# Editing a minibinder against Hcp

A phenylalanine sits on a helix of Hcp, offering its flat, greasy ring to a binding partner. Valine and proline lie nearby, along with several lysines and a stretch of beta strand. Hcp, our target, is a secreted protein of the type VI secretion system in Pseudomonadota.

The target sequence: MAIYVKIDGIEGDATQESHKSWVEVGSMAFSAGRSISTPSGRAANREASEPSISEVTLSRELDKSSPKFFKEAVAGKVGKKVQIDLVTTGDPGDTYMTYTLENALVSGYSVSANGSGRPSETISLNFSKIELKYTPYDAGHKPQAPIVSSYDIATTKAG

The starting binder, 80 residues long: SPRRRALADLVDALSDEFLAEFLEDFARDAREHGYAEDEFDGDGEDLMRGMLRLARRFAAAEPEDRARVAREGMERLARQ

Predicted structure:
């Protein structure tokens, strides 16, 4: 599985057929949750907090695009659309999951190194809305109807 | 500031070789996008202006001095 990121103004060196010049990352993560209480002895009285959704974090090796992420972290003023594609390894690679972040800003940039190999960097993305698009594929690598969900943090509305 | 801290963390994490590589890539990006110092606004603007000036000094430096120019320059910017 490979992870590719498209963000306006930042080109990487990805060579996968449908993701040429995208930024390749080693991992991505975010979390979503809410507090739910179920009072003892009264199952009908569940209560839930409003949802919280974390920033998205990306981890990758330092490369020629790293100064662009640094620039966005220290001086970026305009939110951008960020697309994150999860692609199966193989030929063809199937894009089975797409996360789309609306109005995204780089909120953090950190680097770590421990004496060997290329340094790694972690990039944090703040955003106002996230969309998840899952695309099933059949045995012939043909995409099936996608399943889409979204959440708008600014309005606290799910889609 | 969080911006100066990000630069300080980068300086602390990277060897002289990788700092020079980072600054060289930063300078290349600035040339391709044609940055003007007055296009920046706010606290991030001061840091970016400093980085752009450093990139120009780095590019003008003799090859044997570039790693030192990069580290010393970025350290100074991180402390401001």
């Amino acid at each position: 599985m490979a992870i590719y990121v498209k963000i306006d103004g930042i080109e990487g060196d990805a060579t996968q057929e449908s993701h040429k010049s995208w930024v390749e990352v080693g991992s991505m993560a975010f979390s979503a949750g809410r507090s739910i209480s179920t009072p003892s002895g009264r199952a009908a009285n569940r209560e839930a907090s409003e949802p919280s959704i974390s920033e998205v974090t990306l981890s990758r090796e330092l490369d020629k695009s790293s100064p662009k992420f640094f620039k966005e972290a220290v001086a970026g003023k305009v939110g951008k659309k960020v697309q994150i594609d999860l692609v199966t390894t193989g030929d063809p690679g199937d894009t089975y999951m797409t996360y789309t972040l609306e109005n995204a800003l780089v909120s953090g940039y950190s680097v770590s190194a421990n004496g060997s190999g290329r340094p790694s960097e972690t990039i944090s993305l703040n955003f106002s809305k996230i969309e998840l698009k899952y695309t099933p594929y059949d045995a012939g690598h043909k995409p099936q109807a996608p399943i889409v969900s979204s959440y708008d943090i600014a309005t606290t509305k799910a889609g | 500031s969080p911006r100066r801290r990000a630069l300080a963390d980068l300086v602390d994490a990277l060897s002289d070789e990788f700092l020079a590589e980072f600054l060289e890539d930063f300078a290349r990006d600035a040339r391709e996008h044609g940055y003007a110092e007055d296009e920046f606004d706010g606290d991030g603007e001061d840091l970016m202006r400093g980085m752009l000036r450093l990139a120009r000094r780095f590019a003008a430096a003799e090859p044997e001095d570039r790693a030192r120019v990069a580290r010393e320059g970025m350290e100074r910017l991180a402390r401001q």

Nothing here is measured in a lab: every structure and every outcome is a computed prediction.

That ring is the target's Phe70, and the binder meets it with Leu7, Phe22 and Met51, one from each of its first three helices. Every mutant is built on the current lead, initially the starting binder, and compared with it. Edits always refer to binder residues.

1. Phe18, in the binder's second helix, rests against the target's Arg118 and Pro119, while Gly44, in a loop, grazes Val74 and Ala75. What is the expected affinity change for Phe18Val with Gly44Tyr? A large decrease. The mutant has no reliable placement on Hcp. Valine may be too short to replace the ring, or tyrosine too bulky for the loop, but the pair cannot tell us which.

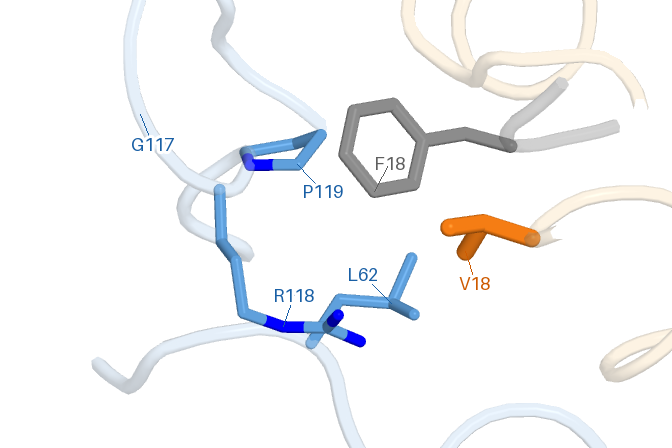
Phe18Val near the target's Leu62, Arg118 and Pro119, with the old side chain in gray, the new one in orange and target residues in blue. Each close-up shows one of several predicted models, with close polar atoms joined by dashes; the text follows the consensus of the predictions, so the two can differ.

2. Gly44 lies just within reach of the target's Val74 and Ala75. How does Gly44Trp alone rate for predicted binding? Very harmful, most likely. No convincing complex emerges. Glycine has no side chain and permits unusual backbone turns, so the loop may need its small size, its flexibility or both.

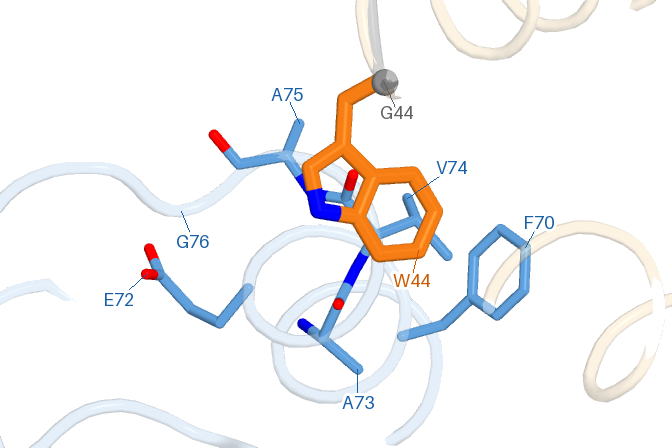
Gly44Trp, overlaid on the earlier pose, near the target's Ala73, Val74 and Ala75.

3. Ala13, in the first helix, sits against the target's Val111, and the loop residue Glu39 brushes Lys77. Keep or toss Ala13Trp with Glu39Trp? Toss; predicted binding worsens sharply, and the binder's position becomes uncertain. Tryptophan could crowd the target's strand, and removing an acid near lysines could also hurt.

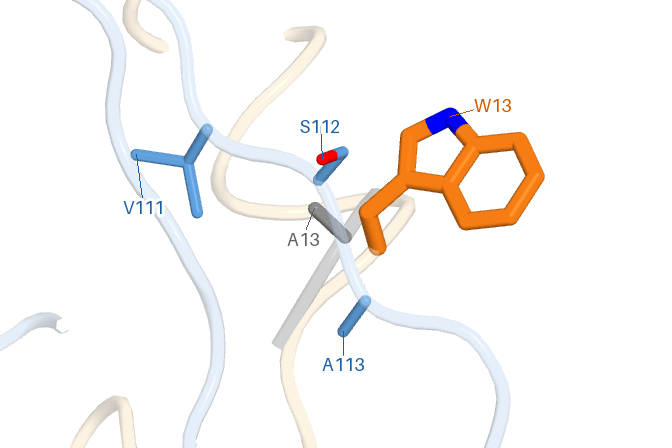
Ala13Trp, overlaid on the earlier pose, beside the target's Val111, Ser112 and Ala113.

4. Asp25, in the second helix, lies against the target's Lys64 and Pro67, with Gly44 still skimming Val74 and Ala75. What should Asp25Val with Gly44Ile do to affinity? A large decrease is predicted, with no trustworthy docked structure. Suspicion falls on position 44, since every mutant that adds bulk there fares badly, though the valine may contribute.

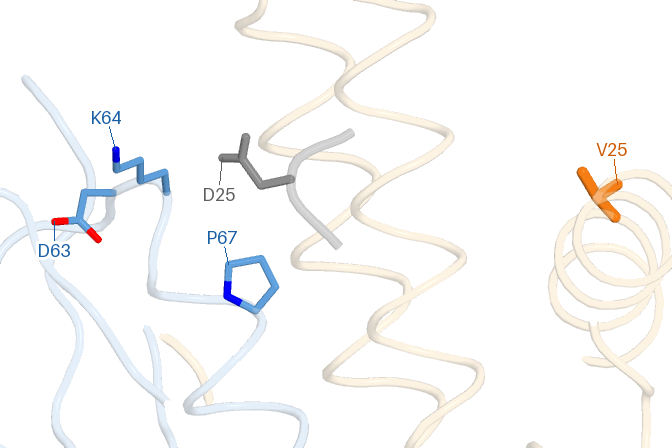
Asp25Val, overlaid on the earlier pose, near the target's Asp63, Lys64 and Pro67.

5. Met51, in the third helix, presses on the target's Phe70. How does Met51Phe rate for predicted binding? Harmful, most likely, and the binding arrangement is left in doubt. Pairing aromatic rings can be favorable, but flexible methionine probably bends around Phe70 in a way that a rigid ring cannot.

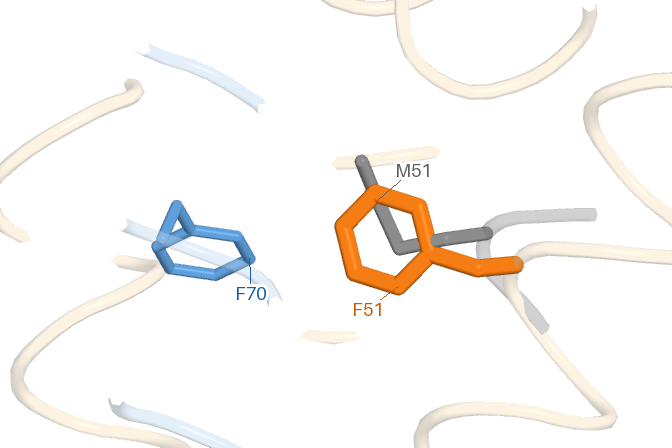
Met51Phe beside the target's Phe70.

6. Leu7, in the first helix, also leans on the target's Phe70. Keep or toss Leu7Val? Keep; predicted binding improves, and this mutant becomes the current lead. Valine still touches Phe70, and the binder's Ala6 now reaches the ring too, while Leu10 loses the target's Tyr109 and Asp41 loses Lys77. The shorter side chain may let the helix settle more snugly against Phe70.

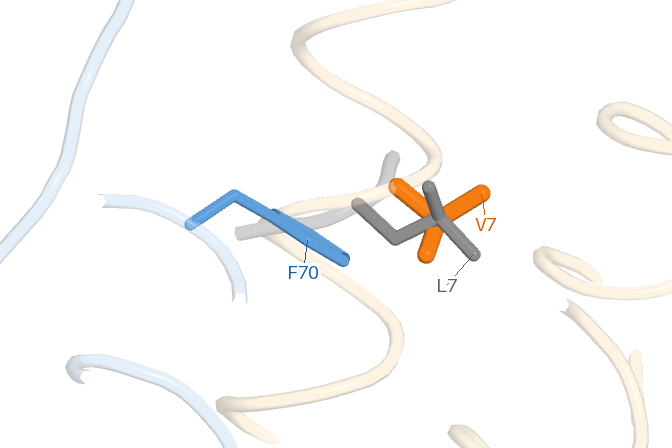
Leu7Val beside the target's Phe70.

7. In the current lead, Ala6 touches the target's Phe70, Leu14 in a loop meets Leu62 and Pro119, and Glu39 forms a salt bridge with Lys71. What is the expected affinity change for Ala6Asn, Leu14Glu and Glu39Asp together? A steep decrease, with no dependable model of the complex. Polar groups are costly to bury against greasy surfaces, which could implicate either of the first two edits. The shorter aspartate might also fall short of Lys71.

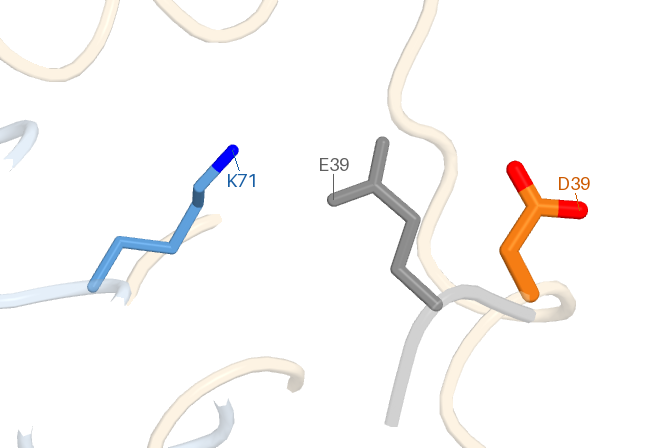
Glu39Asp, overlaid on the earlier pose, near the target's Lys71.

8. The loop residues Tyr35 and Asp41 respectively rest on the target's Lys71 and graze Lys77, while Leu47, in the third helix, covers Val74. How do Tyr35Phe, Asp41Gln and Leu47His rate for predicted binding? Very harmful, most likely. The binder finds no clear seat. Polar histidine is a plausible culprit against hydrophobic Val74, but the lost hydroxyl and lost charge could matter too.

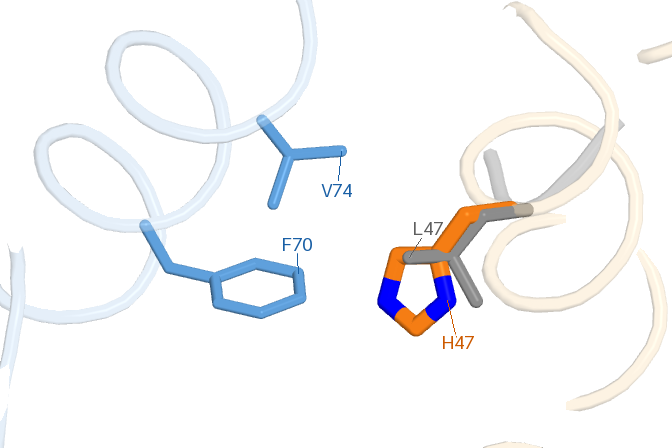
Leu47His, overlaid on the earlier pose, near the target's Phe70 and Val74.

9. Ala13 now touches the target's Val111 and Ser112, and Glu21, in the second helix, pairs with Arg118. Keep or toss Ala13Asp with Glu21Arg? Toss; predicted binding is far worse, and the docking is unresolved. Arginine would replace an attraction to Arg118 with repulsion, while aspartate would push a charge against Val111. Either could be enough.

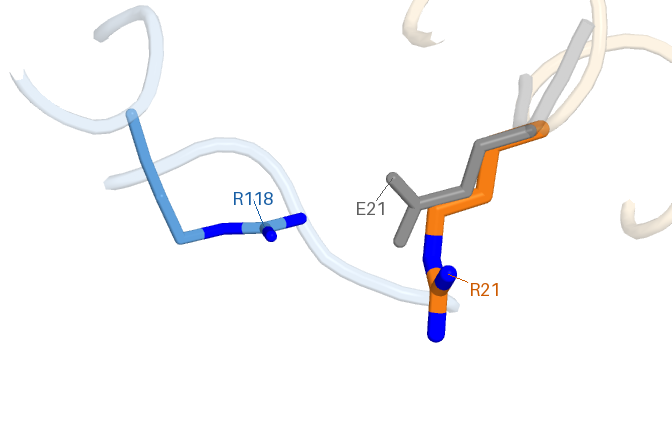
Glu21Arg, overlaid on the earlier pose, near the target's Arg118.

10. Asp25 still lies against the target's Lys64 and Pro67. What is the expected affinity change for Asp25His? None to speak of, so the current lead stays. Histidine keeps the same neighbors, although the binder's Asp29 loses its salt bridge with Lys68. A negative charge at position 25 appears dispensable.

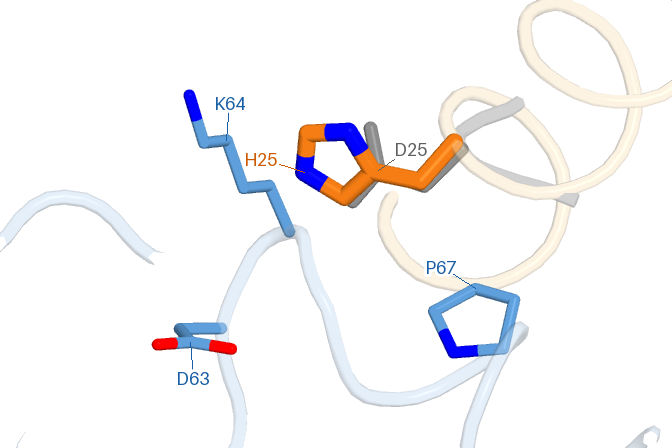
Asp25His near the target's Asp63, Lys64 and Pro67.

11. How does Asp25Trp, at the same spot beside the target's Lys64 and Pro67, rate for predicted binding? Neutral, most likely, and it is not carried forward. Tryptophan keeps those contacts and extends to Leu62 and Asp63, while the binder's Met48 slips off Val74. This position seems to have room to spare, and touching more of the target does not automatically help.

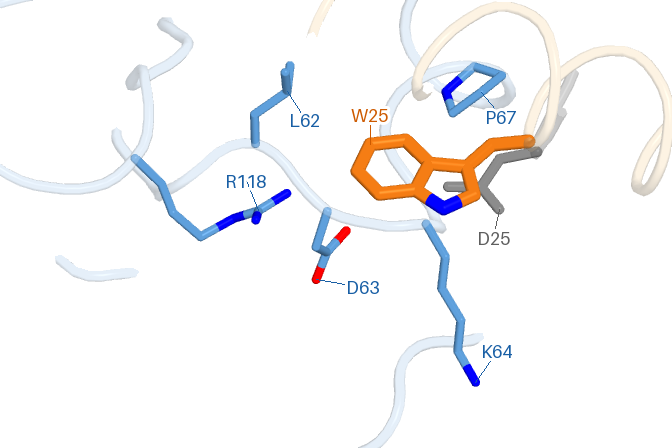
Asp25Trp among the target's Leu62, Asp63, Lys64 and Pro67.

12. Ala6 touches the target's Phe70, whereas Arg76, in the binder's fourth helix, has no lasting contact with Hcp. Keep or toss Ala6Phe with Arg76Glu? Keep; predicted binding improves, making this the current lead. The new ring spreads across Phe70, Ala73, Val74 and Tyr109, apparently covering a hydrophobic patch that alanine is too small to span. Glu76 stays clear of the target, but it could affect the binder's fold or overall charge, so the credit cannot be divided.

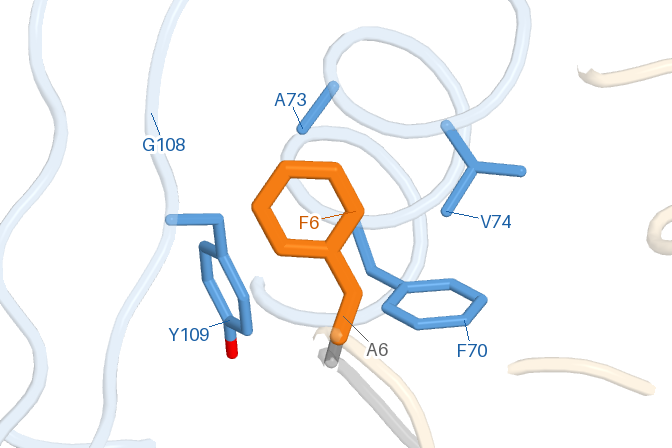
Ala6Phe among the target's Phe70, Ala73, Val74 and Tyr109.

13. Phe6 now lies across the target's Phe70, Ala73, Val74 and Tyr109. What is the expected affinity change for Phe6Tyr? Essentially none, and phenylalanine stays. Tyrosine preserves the packing, reaches Gly108 and hydrogen bonds to the backbone of Ser107. That bond may only repay the cost of pulling the hydroxyl out of water.

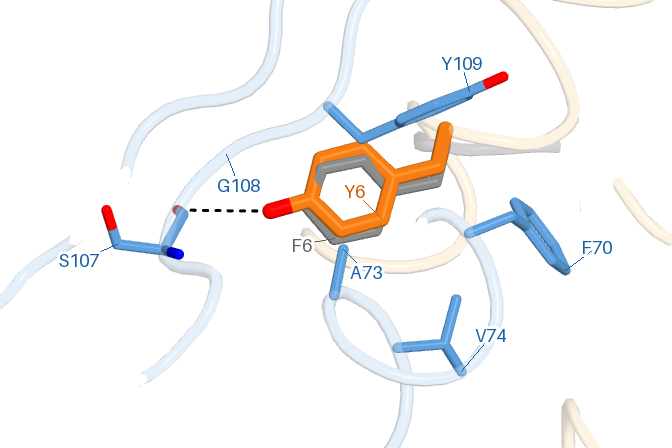
Phe6Tyr near the target's Phe70, Val74, Ser107, Gly108 and Tyr109.

14. Neither Glu45, in the third helix, nor Glu62, in a loop, consistently touches the target. How do Glu45Asp and Glu62Ser rate for predicted binding? Very harmful, most likely, with no credible bound structure. The contacts do not explain this. An effect on the binder's own fold is possible, since aspartate generally suits helices less well than glutamate.

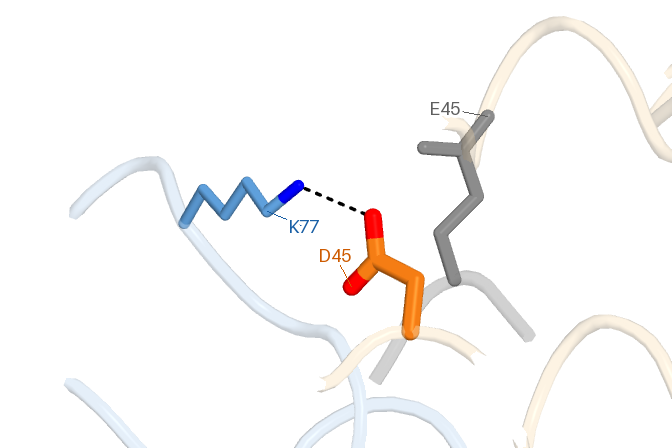
Glu45Asp with the target's Lys77.

15. Leu14 meets the target's Leu62 and Pro119, Phe18 rests on Arg118 and Pro119, and Met51 presses on Phe70. Keep or toss Leu14Asn, Phe18Tyr and Met51Phe together? Toss; predicted binding drops steeply, and the partners have no well-defined fit. Met51Phe already hurts alone on an earlier lead. The other edits add polarity around Pro119 and may compound the damage.

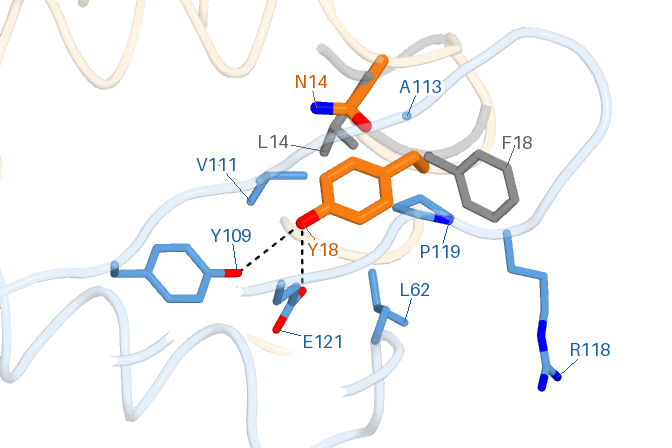
Phe18Tyr and Leu14Asn near the target's Leu62, Val111, Arg118 and Pro119.

16. Asp29, in the second helix, forms a salt bridge with the target's Lys68, while Glu45 has no steady partner on Hcp. What is the expected affinity change for Asp29Asn with Glu45Asp? A large decrease, with the binder's placement again unclear. Neutral asparagine cannot form that salt bridge. However, Glu45Asp also appears in mutant 14, so the lost charge may not be the cause.

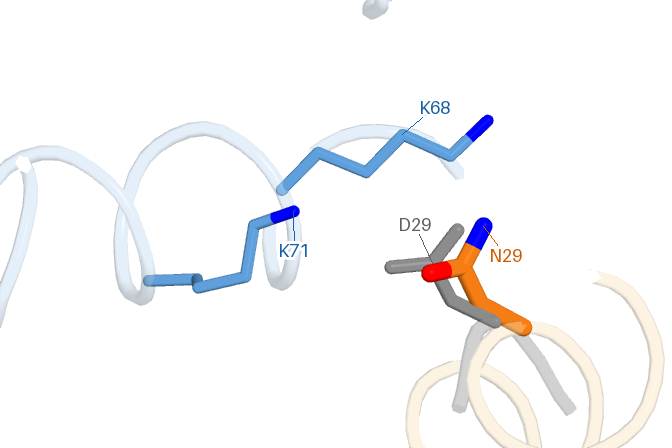
Asp29Asn, overlaid on the earlier pose, near the target's Lys68 and Lys71.

17. Asp9, in the first helix, grazes the target's Tyr109 and Val111. In the binder's loop, Tyr35 rests on Lys71 and Asp43 makes no regular contact. How do Asp9Thr, Tyr35Glu and Asp43Pro rate for predicted binding? Beneficial, most likely, and all three are kept. Thr9 sits against Ser110 and hydrogen bonds to the backbone of Val111, Glu35 forms a salt bridge with Lys71, and Pro43 brushes Val74 and Ala75. The binder's Phe26 and Asp29 also engage Lys71, and Asp41 gains a backbone hydrogen bond to Lys77, while Phe40 leaves Lys71 and Ala75. Better polar pairing and a stiffer loop are plausible reasons, but no edit is isolated.

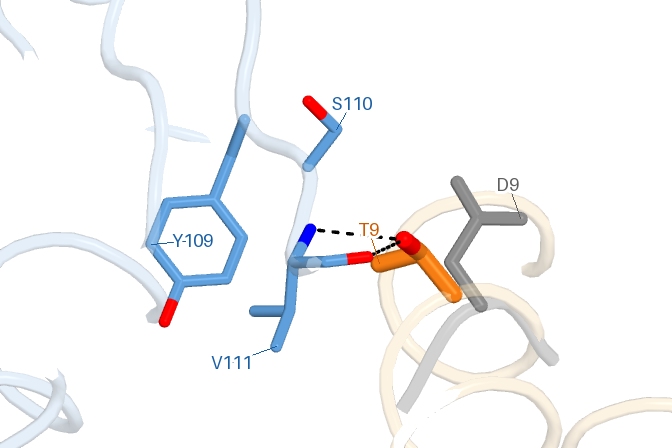
Asp9Thr beside the target's Tyr109, Ser110 and Val111.

Mutant 17 is the best design overall, carrying Ala6Phe, Leu7Val, Asp9Thr, Tyr35Glu, Asp43Pro and Arg76Glu. Its modelled interface is confident, and it is predicted to bind far better than the starting binder.

The final sequence: SPRRRFVATLVDALSDEFLAEFLEDFARDAREHGEAEDEFDGPGEDLMRGMLRLARRFAAAEPEDRARVAREGMEELARQ

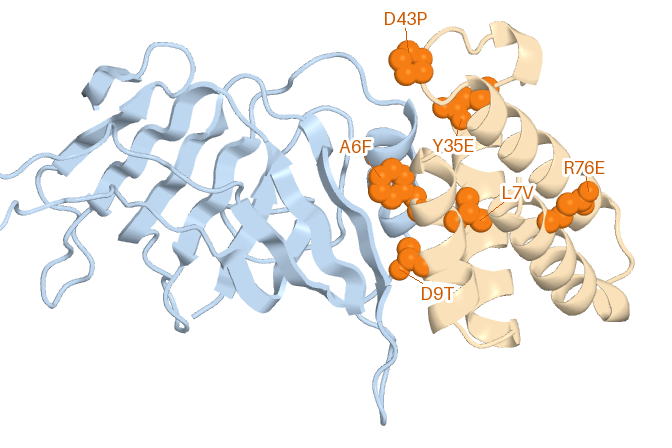
The whole final complex, with the target in pale blue, the binder in pale orange and side chains that differ from the start as orange spheres.

So what does Hcp want? The predictions favor a closely fitted hydrophobic surface around its Phe70 and Val74. On the binder, that means an aromatic ring at position 6, valine over leucine at 7 and methionine over phenylalanine at 51, supported by Leu10, Phe22, Phe26, Leu47 and Met48. A second patch, around the target's Val111 and Pro119, is covered by small Ala13 and greasy Leu14 and Phe18.

Around these patches, the favored design supplies polar partners: Thr9 for the target's Val111 backbone, Arg3 for the Val74 backbone, and the acids Glu21, Asp29 and Glu35 for Arg118, Lys68 and Lys71. Binder position 25 accepts histidine or tryptophan without predicted gain.

The clearest things to avoid are bulk at Gly44 and phenylalanine at 51. More tentatively, because these edits only appear in combination, the predictions disfavor polar replacements at 13, 14 and 47, a positive charge facing the target's Arg118, and shortening the binder's Glu45 to aspartate.